Biochemist: A tryptophan sits among arginines on the strands of our target, a secreted protein from Streptosporangiaceae. The target sequence is: MRKRTVIGAGLFALVLAGGSAGTANAAAAPVHHWGPVQSTAGHGGYAKADVWLSDFDSERFTVSGTLYDRDRHSGHCGYVRARFHYVSGGTGWAQGRYTCSSRGGTFKLSSDGEVDRVDVRVCVLNRKRNTLHNCHTDVIKASTVANWPQ

The starting minibinder is: QKIDFSNLSSGADLSAGLSASQKRQVKRELRRLERRADRSGSEADEDAATRLNIRYYPVFNPQ

Structure prediction before any mutation:
């Protein structure tokens, strides 16, 4: 499936309010394009997530984007989850999301606290058996995002 | 009432009609399975957590 979405990206409201620190307002909260996280290929194909990172601060790390099902089997879907590693210690898993659409489904997975690492895993989900196949995991360190080039 | 988590083979979502107490049971069980998977590092334990997550998908993705 070819994506034909016209990019109305956005609000290049680069122009400041001129008032004081209004332009320093978090209205332009930093968003980083991590890029594709893709399962390995199986018999029917693969799954892919186009991943964006935002809300990287002392209270939250957000992993979002579009998940695509690129597997030809009608019972297979794309699956994505995130596991957050907290600065305070321990881990937490955001709930997995799946889509059975080759056009894609949006997802948003957020931590509940400051993290130093997130593991983003993309797999093919067999919906008949509720099993994951062909998984691949990207590890995203907070230090990498903090040093992200503009 | 108590949910029997020993049979997670169905692909159908089982969230319709769950009470608030039952939703809490489901969430607690997922945390238990996730912690087990973290300790063992095994694919089988991760698959168990995934099966529960998918079987009760609307509990974890309310919309």
């Amino acid at each position: 499936m070819r994506k034909r979405t016209v990019i109305g990206a956005g609000l290049f409201a680069l122009v400041l309010a001129g008032g004081s620190a209004g332009t320093a307002n978090a209205a332009a909260a930093p968003v980083h394009h991590w890029g594709p996280v893709q399962s390995t290929a199986g018999h029917g194909g693969y799954a892919k997530a186009d991943v964006w990172l935002s809300d990287f601060d002392s209270e939250r790390f957000t992993v979002s984007g579009t998940l695509y099902d690129r597997d030809r089997h009608s019972g297979h879907c794309g699956y994505v989850r995130a596991r957050f590693h907290y600065v305070s210690g321990g881990t937490g898993w955001a709930q997995g999301r799946y889509t059975c659409s080759s056009r894609g489904g949006t997802f948003k997975l957020s931590s509940d606290g400051e993290v130093d690492r997130v593991d983003v895993r993309v797999c093919v989900l067999n919906r008949k058996r509720n099993t994951l196949h062909n998984c691949h995991t990207d590890v995203i360190k907070a230090s990498t995002v903090a040093n992200w080039p503009q | 009432q108590k949910i029997d988590f020993s049979n997670l083979s169905s692909g159908a979502d089982l969230s319709a009609g769950l009470s608030a107490s039952q939703k809490r049971q489901v969430k607690r069980e997922l945390r238990r399975l996730e912690r087990r998977a973290d300790r063992s590092g095994s694919e089988a334990d991760e698959d168990a957590a995934t099966r529960l997550n998918i079987r009760y998908y609307p509990v974890f993705n309310p919309q």

Structural biologist: All structures and outcomes here are computed, not measured. Each variant is compared with the reference, the best design so far.

Biochemist: Suppose the starting binder acquires I54->T and Y57->E in helix 2. Which way does binding move?

Structural biologist: Downward, the prediction says. Both substitutions trade hydrophobic bulk for polarity, but neither design docks convincingly, so contacts cannot explain the drop.

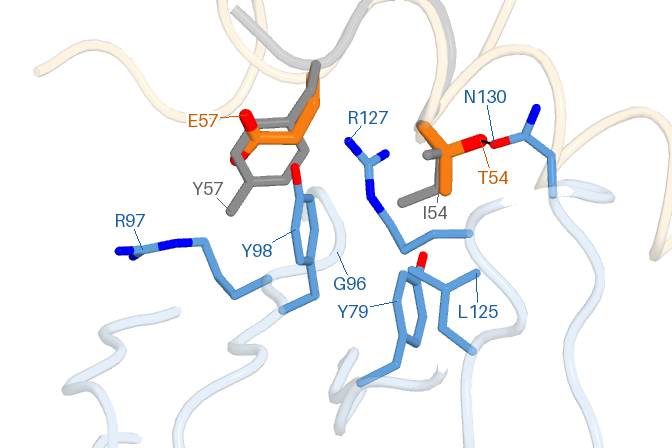
Binder I54->T and Y57->E near target Y79, R97 and Y98, with old side chains gray, new ones orange and target residues blue. In every panel, a dashed line is a polar contact in that particular model; the text follows the consensus of the predictions, so the two can differ.

Biochemist: Quick check on V59->F, also in helix 2: gain, loss or wash?

Structural biologist: A predicted loss. The binder's placement is uncertain with either side chain, so the cause is unclear.

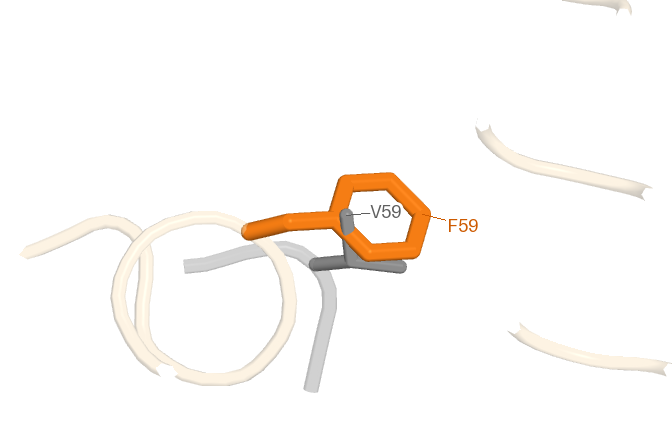
Binder V59->F, with no target residue close enough to draw.

Biochemist: Is it true that E34->Q, in helix 1, leaves binding unaffected?

Structural biologist: Yes, essentially, in the model. A charge disappears, but without a dependable pose this says little about the position.

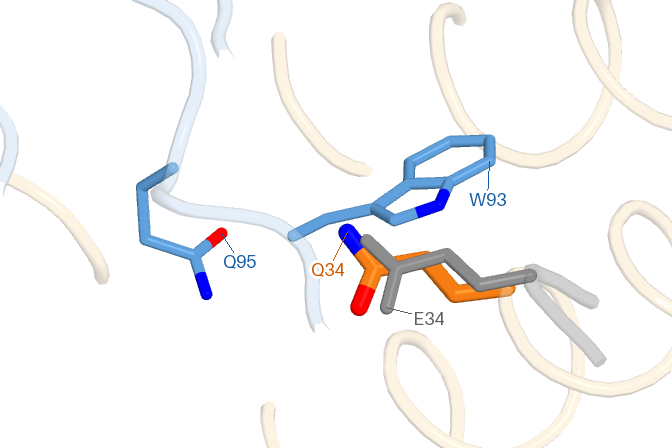
Binder E34->Q with target W93 and Q95.

Biochemist: If the binder carries T50->N in helix 2, does binding get stronger?

Structural biologist: Yes, much stronger by prediction, and a well-defined pose emerges. N50 rests against target Y79 and hydrogen-bonds to target R81. Its amide reaches farther than threonine's hydroxyl, which may help anchor the helix. This becomes the reference.

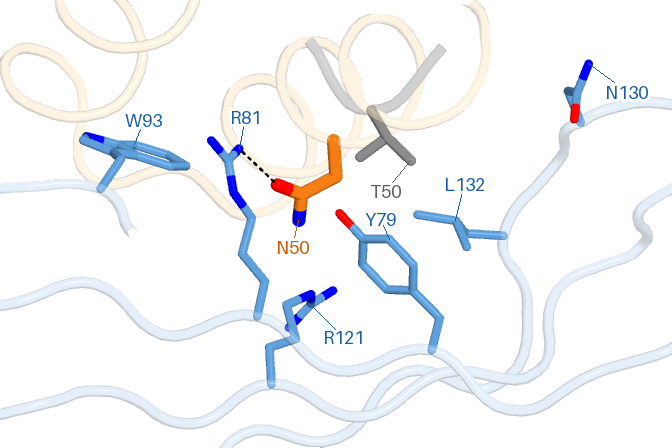
Binder T50->N with target Y79, R81 and W93.

Biochemist: Does binding rise after D38->Y in helix 1 together with N53->Y in helix 2?

Structural biologist: No, predicted binding falls sharply and the pose becomes unreliable. In the reference, D38 forms a salt bridge with target R83 and hydrogen-bonds to T91 and W93. N53 lies against target R81 and hydrogen-bonds to Y79, Q95 and the G96 backbone. Bulky rings could disrupt either network, and their effects cannot be separated.

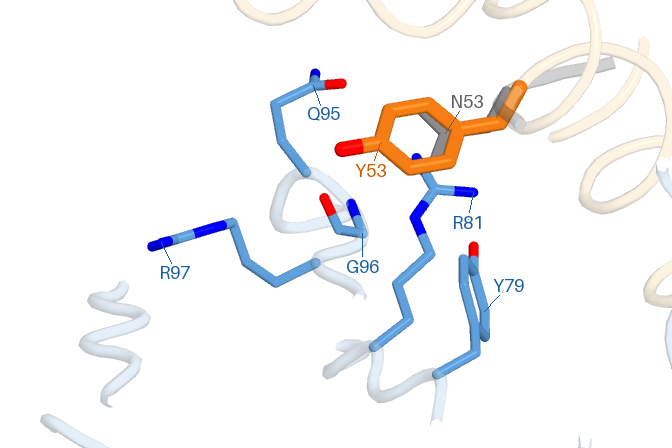
Binder N53->Y, overlaid on the earlier pose, with target Y79, R81 and Q95.

Biochemist: Suppose the reference acquires E34->R. Where does binding go?

Structural biologist: Steeply downward, most likely, with no clear docking left. Binder E34 pairs with target R81 and leans on W93, so arginine would set positive charge against positive charge. The earlier glutamine was harmless, but that design had no settled interface to lose.

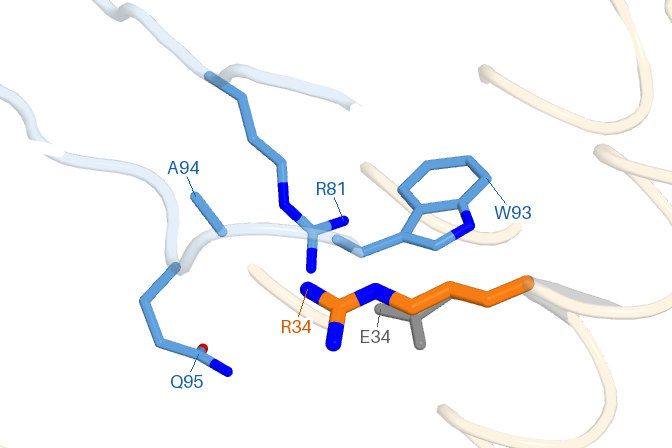
Binder E34->R, overlaid on the earlier pose, with target R81 and W93.

Biochemist: And E43->Q in helix 2: gain, loss or wash?

Structural biologist: A large predicted loss, and the pose is no longer trustworthy. Binder E43 makes a salt bridge with target R121. Glutamine is similar in size but neutral, which suggests that the charge matters.

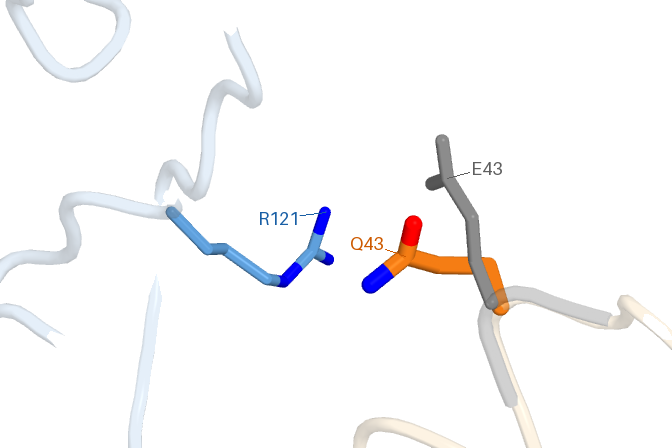
Binder E43->Q, overlaid on the earlier pose, with target R121.

Biochemist: Is binding indifferent to Y57->W?

Structural biologist: No, it is expected to drop sharply. Binder Y57 lies against target R97 and Y98, whereas the tryptophan variant finds no convincing placement. Its larger ring system may not fit there.

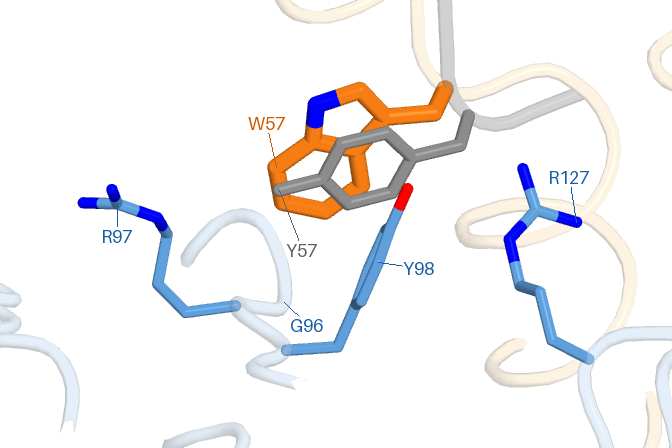
Binder Y57->W with target R97 and Y98.

Biochemist: With N53->Q, does the binder hold more tightly?

Structural biologist: Yes, according to the prediction. Q53 keeps the hydrogen bonds to target Y79 and the G96 backbone, and now nestles against G96. It gives up contact with target R81 and Q95, while binder I54 loses touch with target Y98. The longer amide may sit more comfortably, though the contacts alone don't explain the gain. This is the new reference.

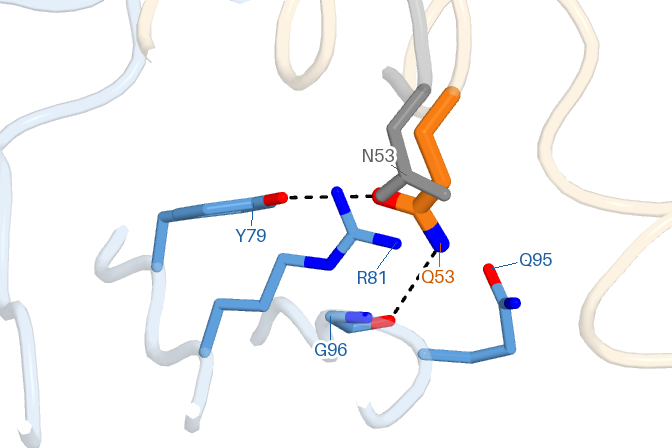
Binder N53->Q with target Y79, R81, Q95 and G96.

Biochemist: Does binding rise after D47->E in helix 2?

Structural biologist: No, it falls in the model. Binder D47 forms a salt bridge with target R121, which glutamate only grazes, and binder N50 loses its packing against target Y79. The charge is unchanged, so the extra methylene probably misplaces the carboxylate.

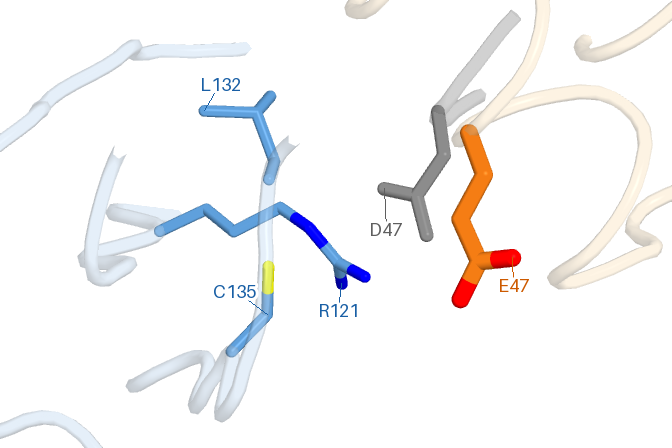
Binder D47->E with target R121, L132 and C135.

Biochemist: Imagine I54->L together with N61->F, in the loop after helix 2. Which direction?

Structural biologist: Far downward, by prediction. Like isoleucine, L54 touches target Y79, L125, N130 and L132, and it adds a backbone hydrogen bond to R127. F61 trades asparagine's hydrogen bond to the target G96 backbone for packing against Q95, G96 and R97. Binder E46 also gains a salt bridge with target R121. The lost hydrogen bond or leucine's shape could be costly, but neither is isolated, and added contacts evidently don't guarantee improvement.

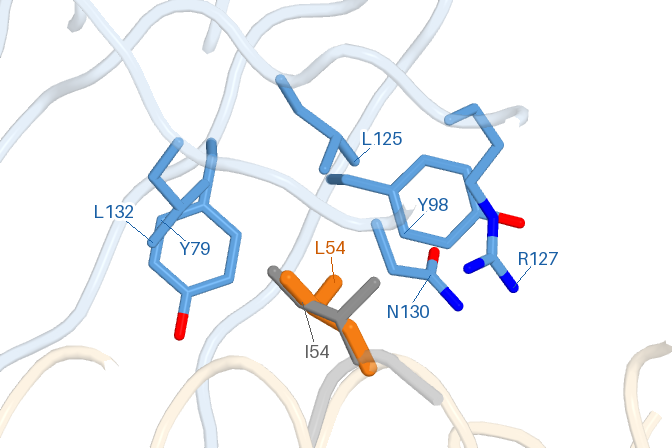
Binder I54->L with target Y79, L125, R127, N130 and L132.

Biochemist: G11->Y, in a binder loop: gain, loss or wash?

Structural biologist: A predicted wash. Glycine's backbone hydrogen bond to target N130 gives way to a glancing contact, so that bond seems dispensable. The reference keeps glycine.

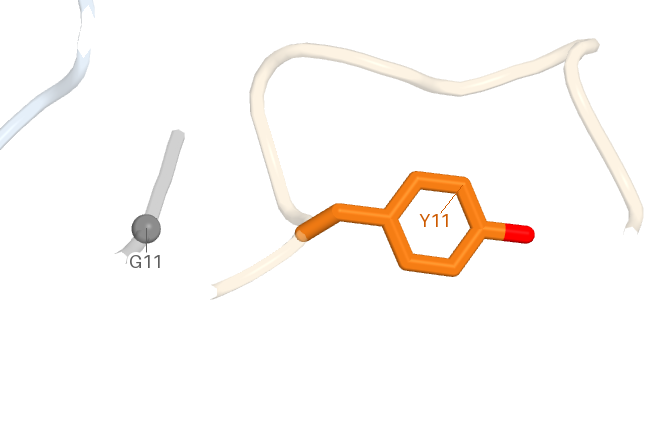
Binder G11->Y, with the old binder overlaid on the new pose and no target residue close enough to draw.

Biochemist: Is it true that E43->D with I54->V leaves binding unaffected?

Structural biologist: No, modelled binding rises. D43 preserves the salt bridge with target R121, consistent with a need for negative charge. V54 still sits against target Y79, L125 and N130 but no longer reaches L132. Shorter side chains might let the helix settle better, though neither can take the credit alone. Both enter the reference.

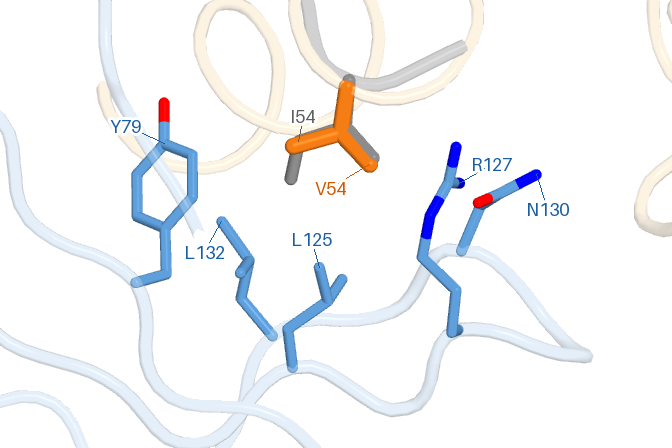
Binder I54->V with target Y79, L125, N130 and L132.

Biochemist: If helix 2 carries E46->Q, does binding strengthen?

Structural biologist: No, it is predicted to weaken greatly, leaving the docking uncertain. Binder E46 pairs with target R83 while lying against W93 and R121. An amide could fill that space but cannot offset the arginines' charge, which is the likely problem.

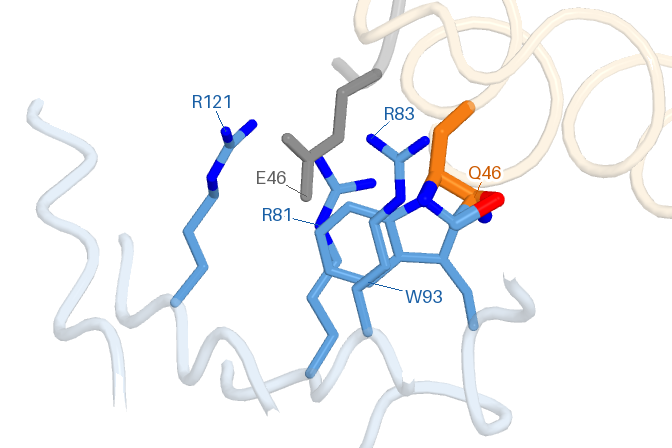
Binder E46->Q with target R81, R83, W93 and R121.

Biochemist: Does binding rise after Q53->T?

Structural biologist: No, computed binding falls steeply, and no reliable pose remains. In the current reference, Q53 hydrogen-bonds to target Y79, the G96 backbone and, in this model, Q95. Asparagine and glutamine both offer an amide that donates and accepts hydrogen bonds. Short, branched threonine probably cannot span those partners.

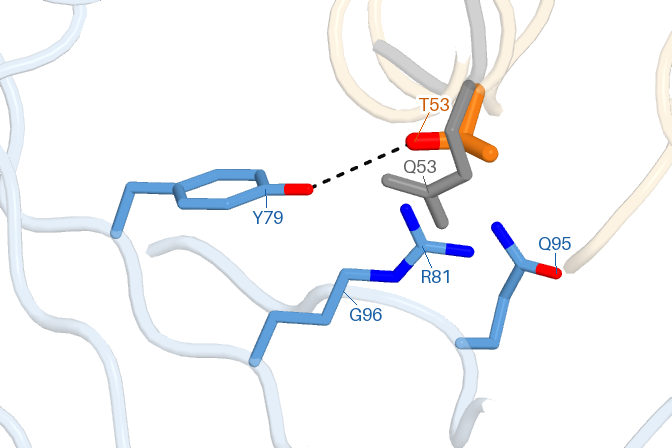
Binder Q53->T with target Y79, R81, Q95 and G96.

Biochemist: Suppose the reference acquires R28->Q in helix 1. Which way does binding move?

Structural biologist: Probably nowhere; the prediction stays flat. Neither side chain makes lasting contact with the target, and the reference keeps arginine.

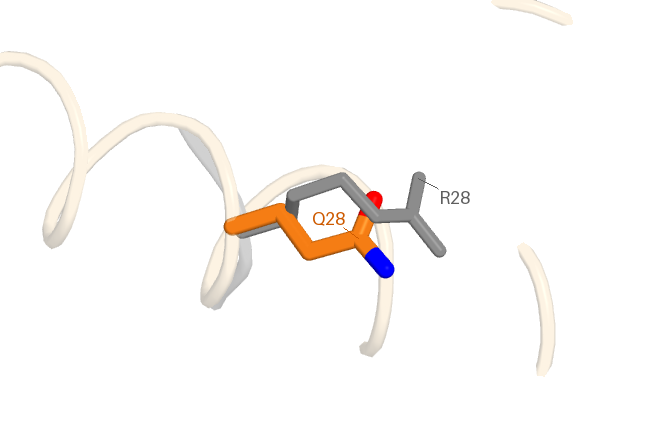
Binder R28->Q, with no target residue close enough to draw.

Biochemist: Which design comes out best overall?

Structural biologist: The one carrying E43->D, T50->N, N53->Q and I54->V, with a confidently modelled interface and far better predicted binding than the start. Its sequence is: QKIDFSNLSSGADLSAGLSASQKRQVKRELRRLERRADRSGSDADEDAANRLQVRYYPVFNPQ

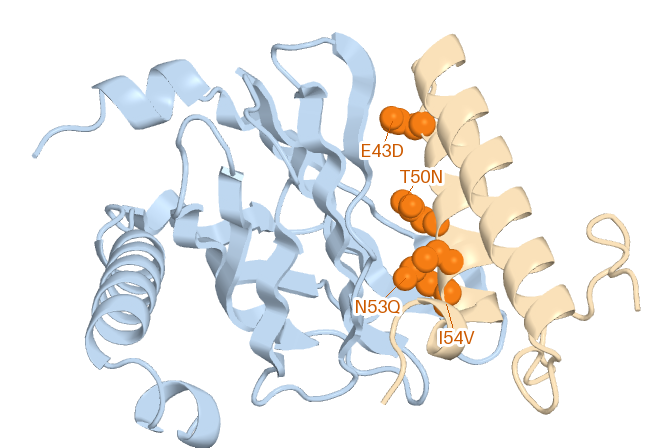
The final complex, with the target pale blue, the binder pale orange and side chains that differ from the start as orange spheres.

Biochemist: So what does this target want from a binder?

Structural biologist: The predictions favor well-placed acids facing its arginines: binder E34 for target R81, D38 and E46 for R83, and D43 and D47 for R121. Among these, binder E34, A37, D38, E46 and A49 pack around target W93.

They also favor amides at binder positions 50 and 53, with asparagine bonding to target R81 and glutamine to Y79 and the G96 backbone. Farther along, a compact hydrophobic residue at binder 54 suits target Y79 and L125, and tyrosine at binder 57 suits R97 and Y98. Binder N61 also bonds to the target G96 backbone, though neither it nor D38 or position 54 is tested alone.

The models argue against neutralizing binder 43 or 46, reversing the charge at 34, lengthening the acid at 47, or placing threonine at 53 or tryptophan at 57. Positions 11 and 28 appear tolerant. Predicted binding here seems to depend more on charge and side-chain reach than on added bulk.